# Nanobody design against a Pseudomonadota peptidase

Target, a peptidase from Pseudomonadota: MSACAGSEPFALQVIGNSMMPEFPDGCIVIIEPDGVIKDGSYVVADTDEEVLLRRARTDGNKWWLEALEPGHPDIPSPGPTSMRGLVIQRAGRRRKDRKYYL

Starting nanobody, numbered sequentially along its chain: QVQLQESGGGLVQAGGSLRLSCAASERIFRFFAVGWFRQAPGREREFLAQIYVVFGKPYYAESVKDRTTISRDNAKNTVYLEMNNLNADDTGIYFCAASRSLNDSKRVEMQYWGQGTQVTVSS

Folding the sequences together gives this model.
């Protein structure tokens, strides 16, 4: 279970290259704590060792977390209960840098 | 300008407990994580605990997890560190730190730091 009732979306700066090219180093994303997570959602997720921005994937039975940049192994996940929020927007100063995710 | 202010340090008897407070100049929900670190004389700064502020989930260094609690009070815009069963090795400067960033490493890299509060454990 992610956030309690009444939680508001929040901004988060992405640091690093694991989610290139979709989320470049330094970009700002907007996270919805109560968002519905499905296959292909971008999420803030707990792992055993850290909290990461990843693409959530499922085959209907299992969940795992993918980086977009090669060289990062997939991470098994218990599923949406370990995911802290859904990326709903990539912010940017220029219109072409902005993107909405639903 | 983000400012973090620690309080609650001072002299504590061995076997005792401490409770430190970190007050932020902004609402704490504008941060992704808030954490506590300490630095003993002549040693590198050591991670103790952090809390993912929106979610309320704590994460602790293995060395102190059995006697340490990090928590938040949303109404007071404050994050707390409690540590029990203190000994002389717990003497040092305790720093509050915060971040609005998520990085691809094991712990959140902190962007904002308080000035620190001295904790001294006596026998």
């Amino acid at each position: 279970m992610s956030a309690c009732a009444g939680s508001e979306p929040f901004a988060l700066q992405v640091i690093g290259n694991s989610m290139m090219p979709e989320f470049p180093d330094g970009c700002i994303v907007i996270i919805e704590p109560d968002g519905v997570i499905k296959d292909g959602s971008y999420v803030v997720a707990d792992t055993d060792e850290e909290v990461l921005l990843r693409r959530a994937r499922t085959d209907g039975n299992k969940w795992w977390l993918e980086a977009l940049e090669p060289g990062h192994p997939d991470i098994p996940s218990p599923g949406p209960t370990s995911m802290r929020g859904l990326v709903i927007q990539r912010a940017g100063r220029r219109r072409k840098d902005r993107k909405y995710y639903l | 300008q983000v400012q973090l202010q620690e309080s609650g340090g001072g002299l504590v008897q061995a076997g005792g407990s401490l409770r430190l407070s970190c007050a932020a100049s902004e609402r704490i929900f504008r941060f992704f994580a808030v954490g506590w670190f300490r630095q003993a004389p002549g040693r590198e700064r050591e991670f103790l605990a952090q809390i993912y502020v929106v979610f309320g989930k704590p994460y602790y260094a293995e060395s102190v997890k059995d006697r340490t609690t990090i928590s938040r009070d949303n109404a007071k815009n404050t994050v707390y560190l409690e540590m029990n069963n203190l000994n002389a090795d717990d003497t040092g400067i305790y720093f509050c730190a915060a971040s609005r960033s998520l990085n691809d490493s094991k712990r959140v890299e902190m962007q904002y730091w308080g000035q620190g509060t001295q904790v001294t454990v006596s026998s």

All structures and binding effects here are computed estimates that await experimental testing.

## 1. Position 104

Replacing D with T at position 104, in the binder's CDR3, decreases predicted affinity. D104 rests against target S18 and forms a salt bridge with R54, which neutral threonine cannot reproduce. The variant has no reliable pose, so this explanation is an inference. The starting design remains the template, the best design so far.

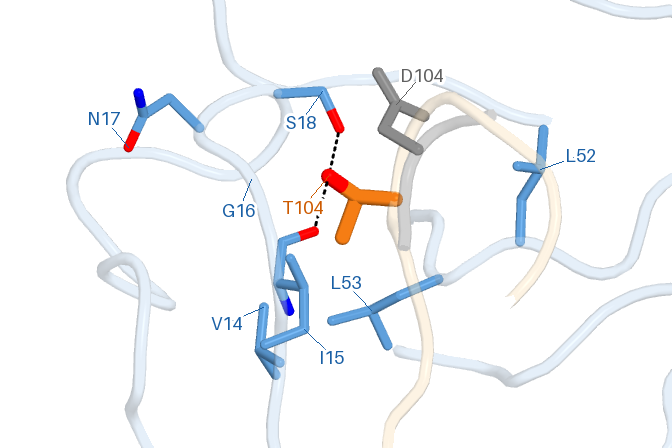
D to T at position 104, with the old side chain gray, the new one orange and target residues, including I15, S18 and L52, blue. Dashes in these pictures mark polar contacts in a single prediction; the text follows the consensus of the predictions, so the two can differ.

## 2. Position 104

D to L at position 104 gives a poorer predicted binder that cannot be placed confidently. Both a polar and a hydrophobic replacement fall short, suggesting that the negative charge facing target R54 matters. D104 stays.

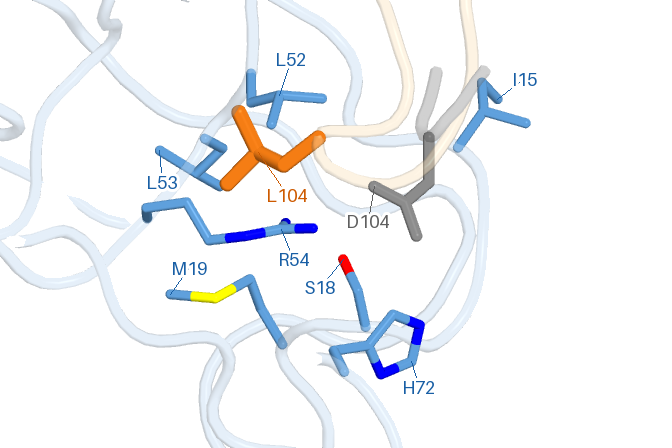
D to L at position 104, overlaid on the template's pose near target S18, L52 and R54.

## 3. Positions 57 and 101

With K to R at position 57 in CDR2 and S to L at position 101 in CDR3, predicted affinity increases greatly. R57 keeps lysine's salt bridge to target D46, adds hydrogen bonds to the backbone of T47 and D48, and no longer sits close to positively charged R84. Arginine's broad array of donors plausibly suits this acidic loop.

L101 gives up serine's hydrogen bond to target Q13 but still lies against Q13 and I15, offering more nonpolar surface. Binder F55 also shifts from target F10 to V51. Neither replacement can take sole credit, and both enter the template.

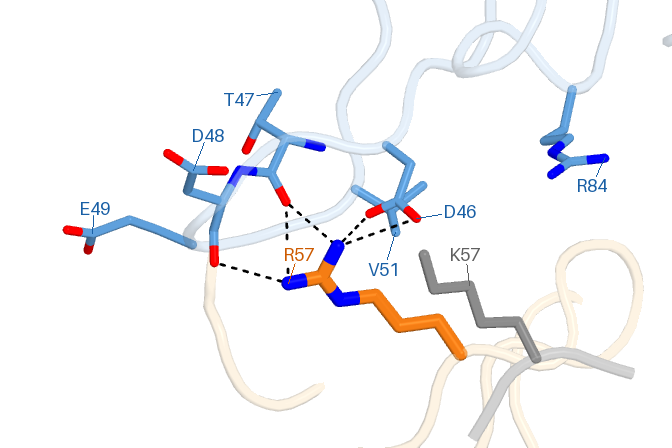
K to R at position 57, with target D46, T47, D48 and R84.

## 4. Positions 103 and 105

Combining N to I at position 103 with S to D at position 105, both in CDR3, is predicted to be severely damaging. In the template, N103 contacts target I15, and S105 has a backbone hydrogen bond with target E50. Aspartate might be repelled by E50, but no dependable pose supports that idea. Neither replacement is kept.

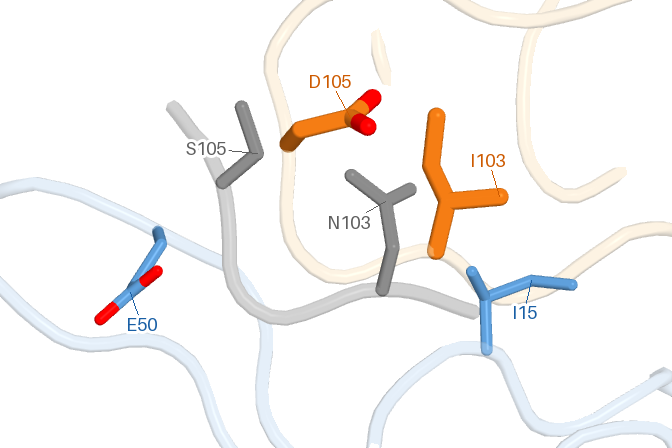
N to I at position 103 and S to D at position 105, with target I15 and E50.

## 5. Positions 103 and 111

N to G at position 103 and Q to D at position 111, both in CDR3, make a much poorer predicted binder. Glycine removes the side chain that meets target I15 and may loosen the loop, while Q111 has no consistent target contact to lose. The variant's placement is uncertain, and the template stands.

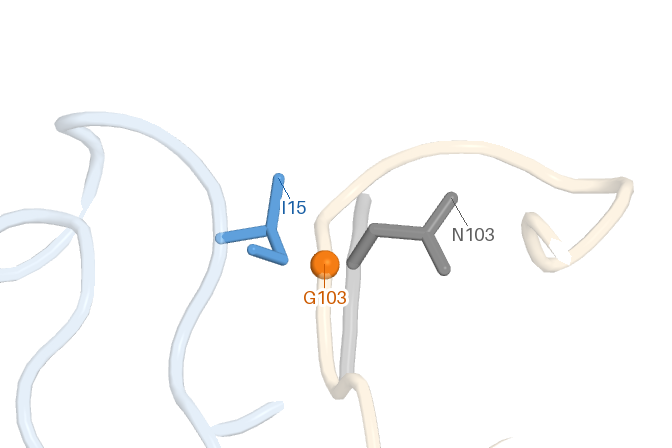
N to G at position 103, beside target I15.

## 6. Positions 32 and 57

Predicted affinity decreases sharply with F to Y at position 32 in CDR1 and R to I at position 57. F32 lies on target L12 and V51, where a hydroxyl may be unwelcome. Isoleucine cannot supply arginine's salt bridge to target D46 or its hydrogen bonds to the adjoining backbone. No clear pose emerges, and both replacements are dropped.

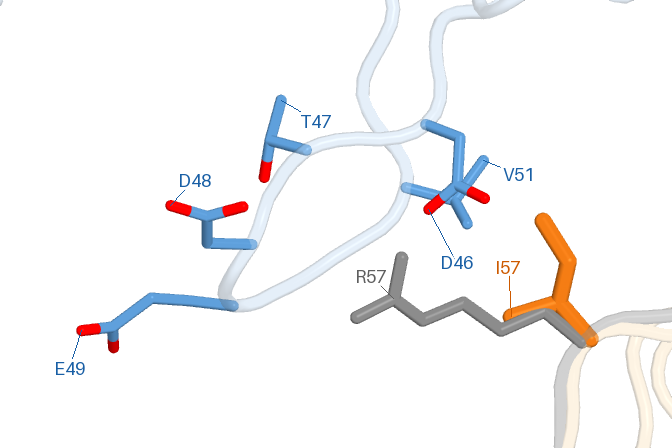
R to I at position 57, overlaid on the template's pose near target D46, T47 and D48.

## 7. Positions 29 and 31

Two CDR1 replacements, F to W at position 29 and F to M at position 31, yield a better predicted binder. Neither phenylalanine contacts the target steadily. W29 reaches target A5, packing against it and hydrogen bonding to its backbone, while M31 only grazes target L12. Binder R30 also gains contact with target F10. The benefit may come from this wider interface, and the pair joins the template.

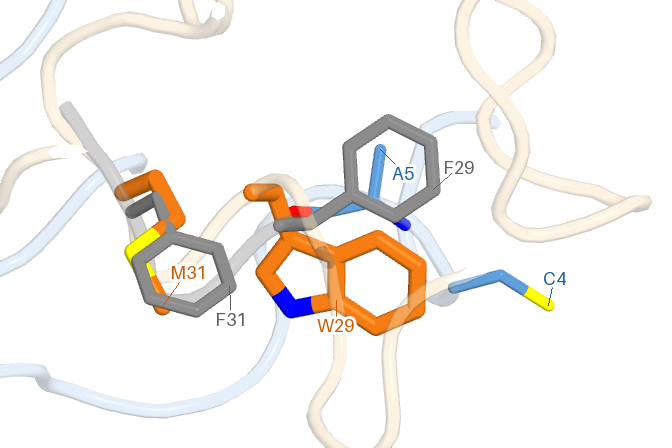
F to W at position 29 and F to M at position 31, with target C4 and A5.

## 8. Positions 57 and 100

R to I at position 57, together with R to H at position 100 in CDR3, is predicted to be highly damaging. R100 bonds to target Q13 backbone to backbone, which histidine could in principle preserve. Losing R57's salt bridge to target D46 is the readier explanation, though the variant has no trustworthy pose. Both arginines stay.

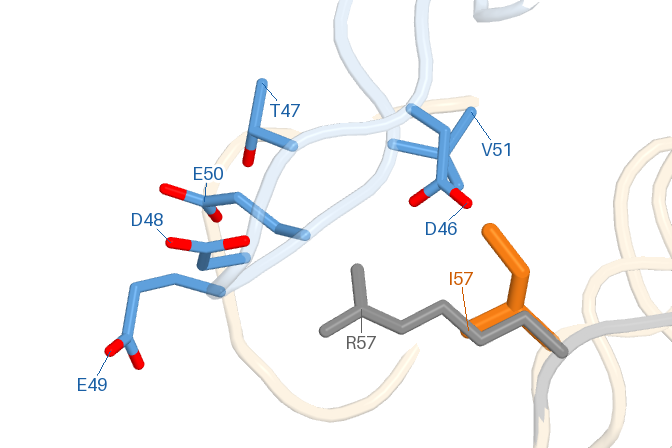
R to I at position 57, superimposed on the template's pose beside target D46 through V51.

## 9. Positions 55 and 57

Predicted affinity decreases when CDR2 carries F to M at position 55 and R to N at position 57. F55 covers target V44, A45, D46, V51, S82 and R84, of which methionine retains only D46, V51 and R84. N57 hydrogen bonds to target D46 but loses the salt bridge and the bond to the T47 backbone. Either loss could matter, and the template is unchanged.

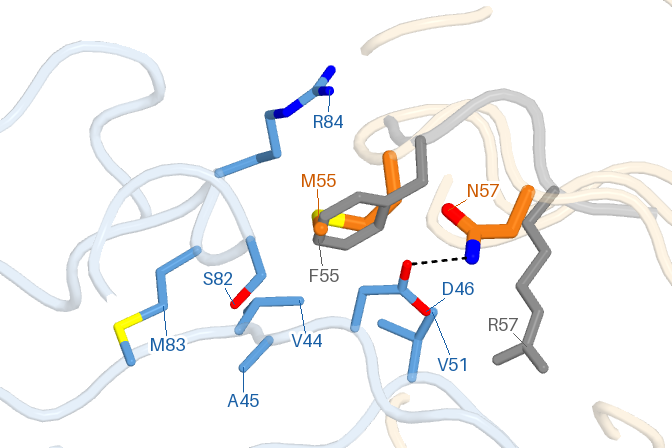
F to M at position 55 and R to N at position 57, with target V44, D46, V51 and R84.

## 10. Positions 100 and 104

R to V at position 100 plus D to S at position 104 produces a far poorer predicted binder. In this template, D104 hydrogen bonds to target S18, touches L52 and pairs with R54. Serine removes the charge, echoing steps 1 and 2, and valine might disturb the backbone bond to target Q13. The pose is unresolved, and neither replacement carries forward.

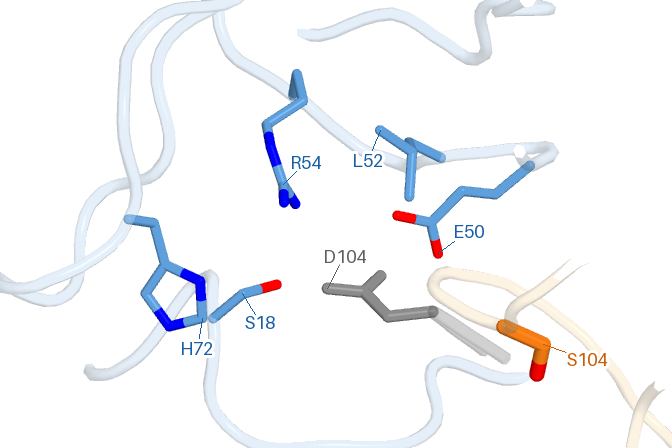
D to S at position 104, with target S18, L52 and R54.

## 11. Positions 52 and 105

With Y to M at position 52 in CDR2 and S to V at position 105, predicted affinity decreases steeply. Y52 rests on target V51, whereas S105 now only brushes target E50. Lost aromatic packing or an altered CDR3 shape could be responsible, but the variant cannot be positioned reliably. The template holds.

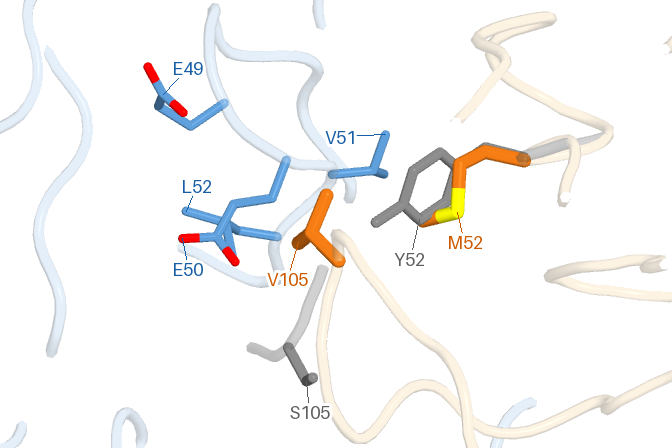
Y to M at position 52 and S to V at position 105, overlaid on the template's pose near target E50 and V51.

## 12. Positions 57 and 100

R to E at position 57 and R to L at position 100 are predicted to be very damaging together. Glutamate puts a negative charge where arginine pairs with target D46, so repulsion is plausible. Without a settled pose, the fate of position 100's backbone bond to target Q13 is unknown. Both replacements are discarded.

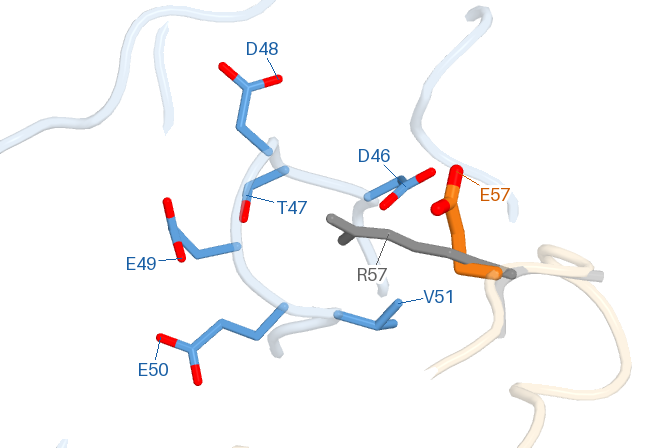
R to E at position 57, laid over the template's pose near target D46, D48 and E50.

## 13. Position 55

On its own, F to W at position 55 is predicted to be advantageous. Tryptophan keeps the packing against target V44, V51 and R84, gives up A45, D46 and S82, and adds a hydrogen bond to the V44 backbone. An aromatic ring with a donor seems to suit this site.

Elsewhere, binder Y52 and K106 gain contact with target E50, and binder L102 with target V44, while binder D104 leaves target L52. W55 enters the template.

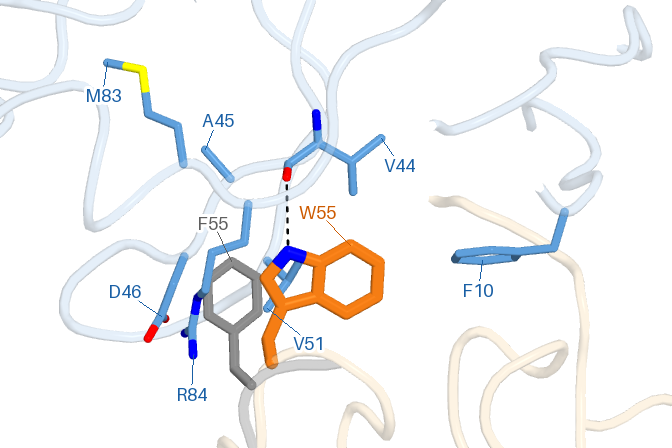
F to W at position 55, with target V44, V51 and R84.

## 14. Positions 57 and 102

R to H at position 57, paired with L to I at position 102 in CDR3, gives a much poorer predicted binder. I102 preserves leucine's packing and its backbone bonds to target Q13 and I15, and also reaches V14 and L52. H57, however, reduces arginine's network to hydrogen bonding with target D46, and W55 loses its bond to target V44. These contacts point toward CDR2 without clearing isoleucine. The template keeps R57 and L102.

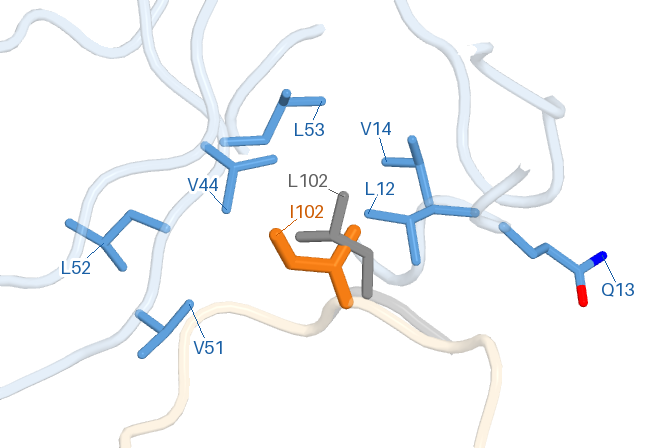
L to I at position 102, with target L12, V14, V44 and L53.

## 15. Position 103

N to H at position 103 is predicted to be tolerated, with essentially no change. Both side chains lie against target I15. Binder V54 gains a backbone hydrogen bond with target R84, while binder R72 brings a like charge near that residue, and these effects may offset each other. N103 stays.

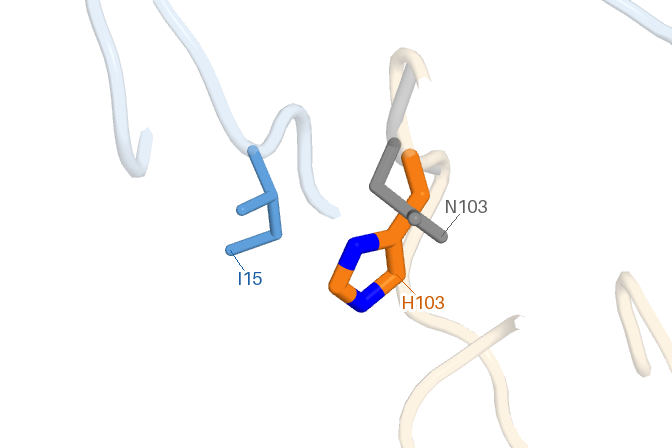
N to H at position 103, beside target I15.

## 16. Positions 55 and 106

Predicted affinity decreases with W to F at position 55 and K to R at position 106 in CDR3. Phenylalanine loses the hydrogen bond to target V44, and step 13 suggests that this reversal contributes. R106 only skims target E49 and E50, losing lysine's salt bridge to E49, though its own cost is not isolated. Neither replacement is adopted.

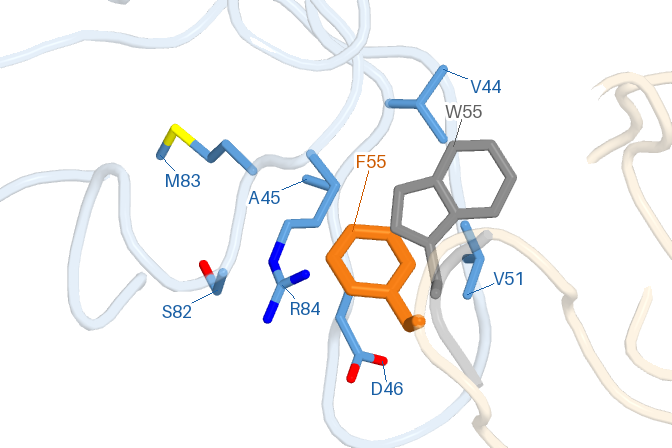
W to F at position 55, with target V44, D46, V51 and R84.

## What this target wants from a binder

The best design is the template from step 13, a far better predicted binder than the start: QVQLQESGGGLVQAGGSLRLSCAASERIWRMFAVGWFRQAPGREREFLAQIYVVWGRPYYAESVKDRTTISRDNAKNTVYLEMNNLNADDTGIYFCAASRLLNDSKRVEMQYWGQGTQVTVSS

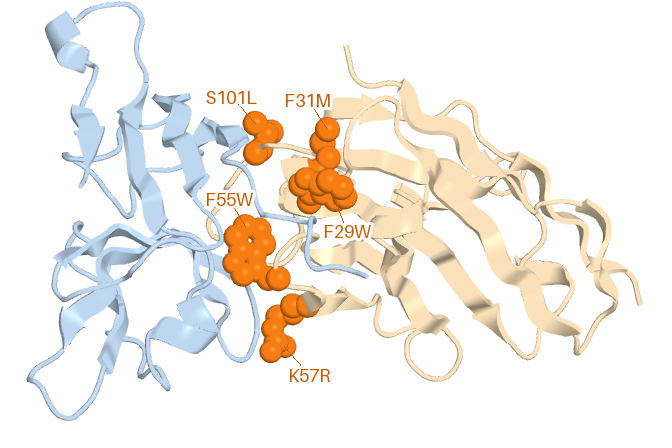
The final complex, with the target pale blue, the binder pale orange and the side chains that differ from the start as orange spheres.

This design carries W29, M31, W55, R57 and L101, and its interface is modelled with confidence.

In CDR2, the predictions favor tryptophan at 55, which packs against target V44, V51 and R84 and bonds to the V44 backbone. They also favor arginine at 57, facing target D46 and the adjoining acidic loop, although that position is only ever changed alongside another.

In CDR3, they favor backbone pairing of binder R100 and L102 with the target's Q13 to I15 stretch, supported by nonpolar side chains at 101 and 102. Charges are matched, with binder D104 opposite target R54 and binder K106 opposite target E49. Position 103 accepts asparagine or histidine.

Aromatic binder residues F32 and Y52 cover target V51. In CDR1, W29 extends the interface to target A5 and G6, and R30 pairs with target E8.

The predictions argue most directly against removing the charge at 104 or returning to phenylalanine at 55. Paired replacements also caution against neutral or acidic residues at 57 and, less firmly, against changing F32, Y52, R100 or S105, or placing glycine or isoleucine at 103.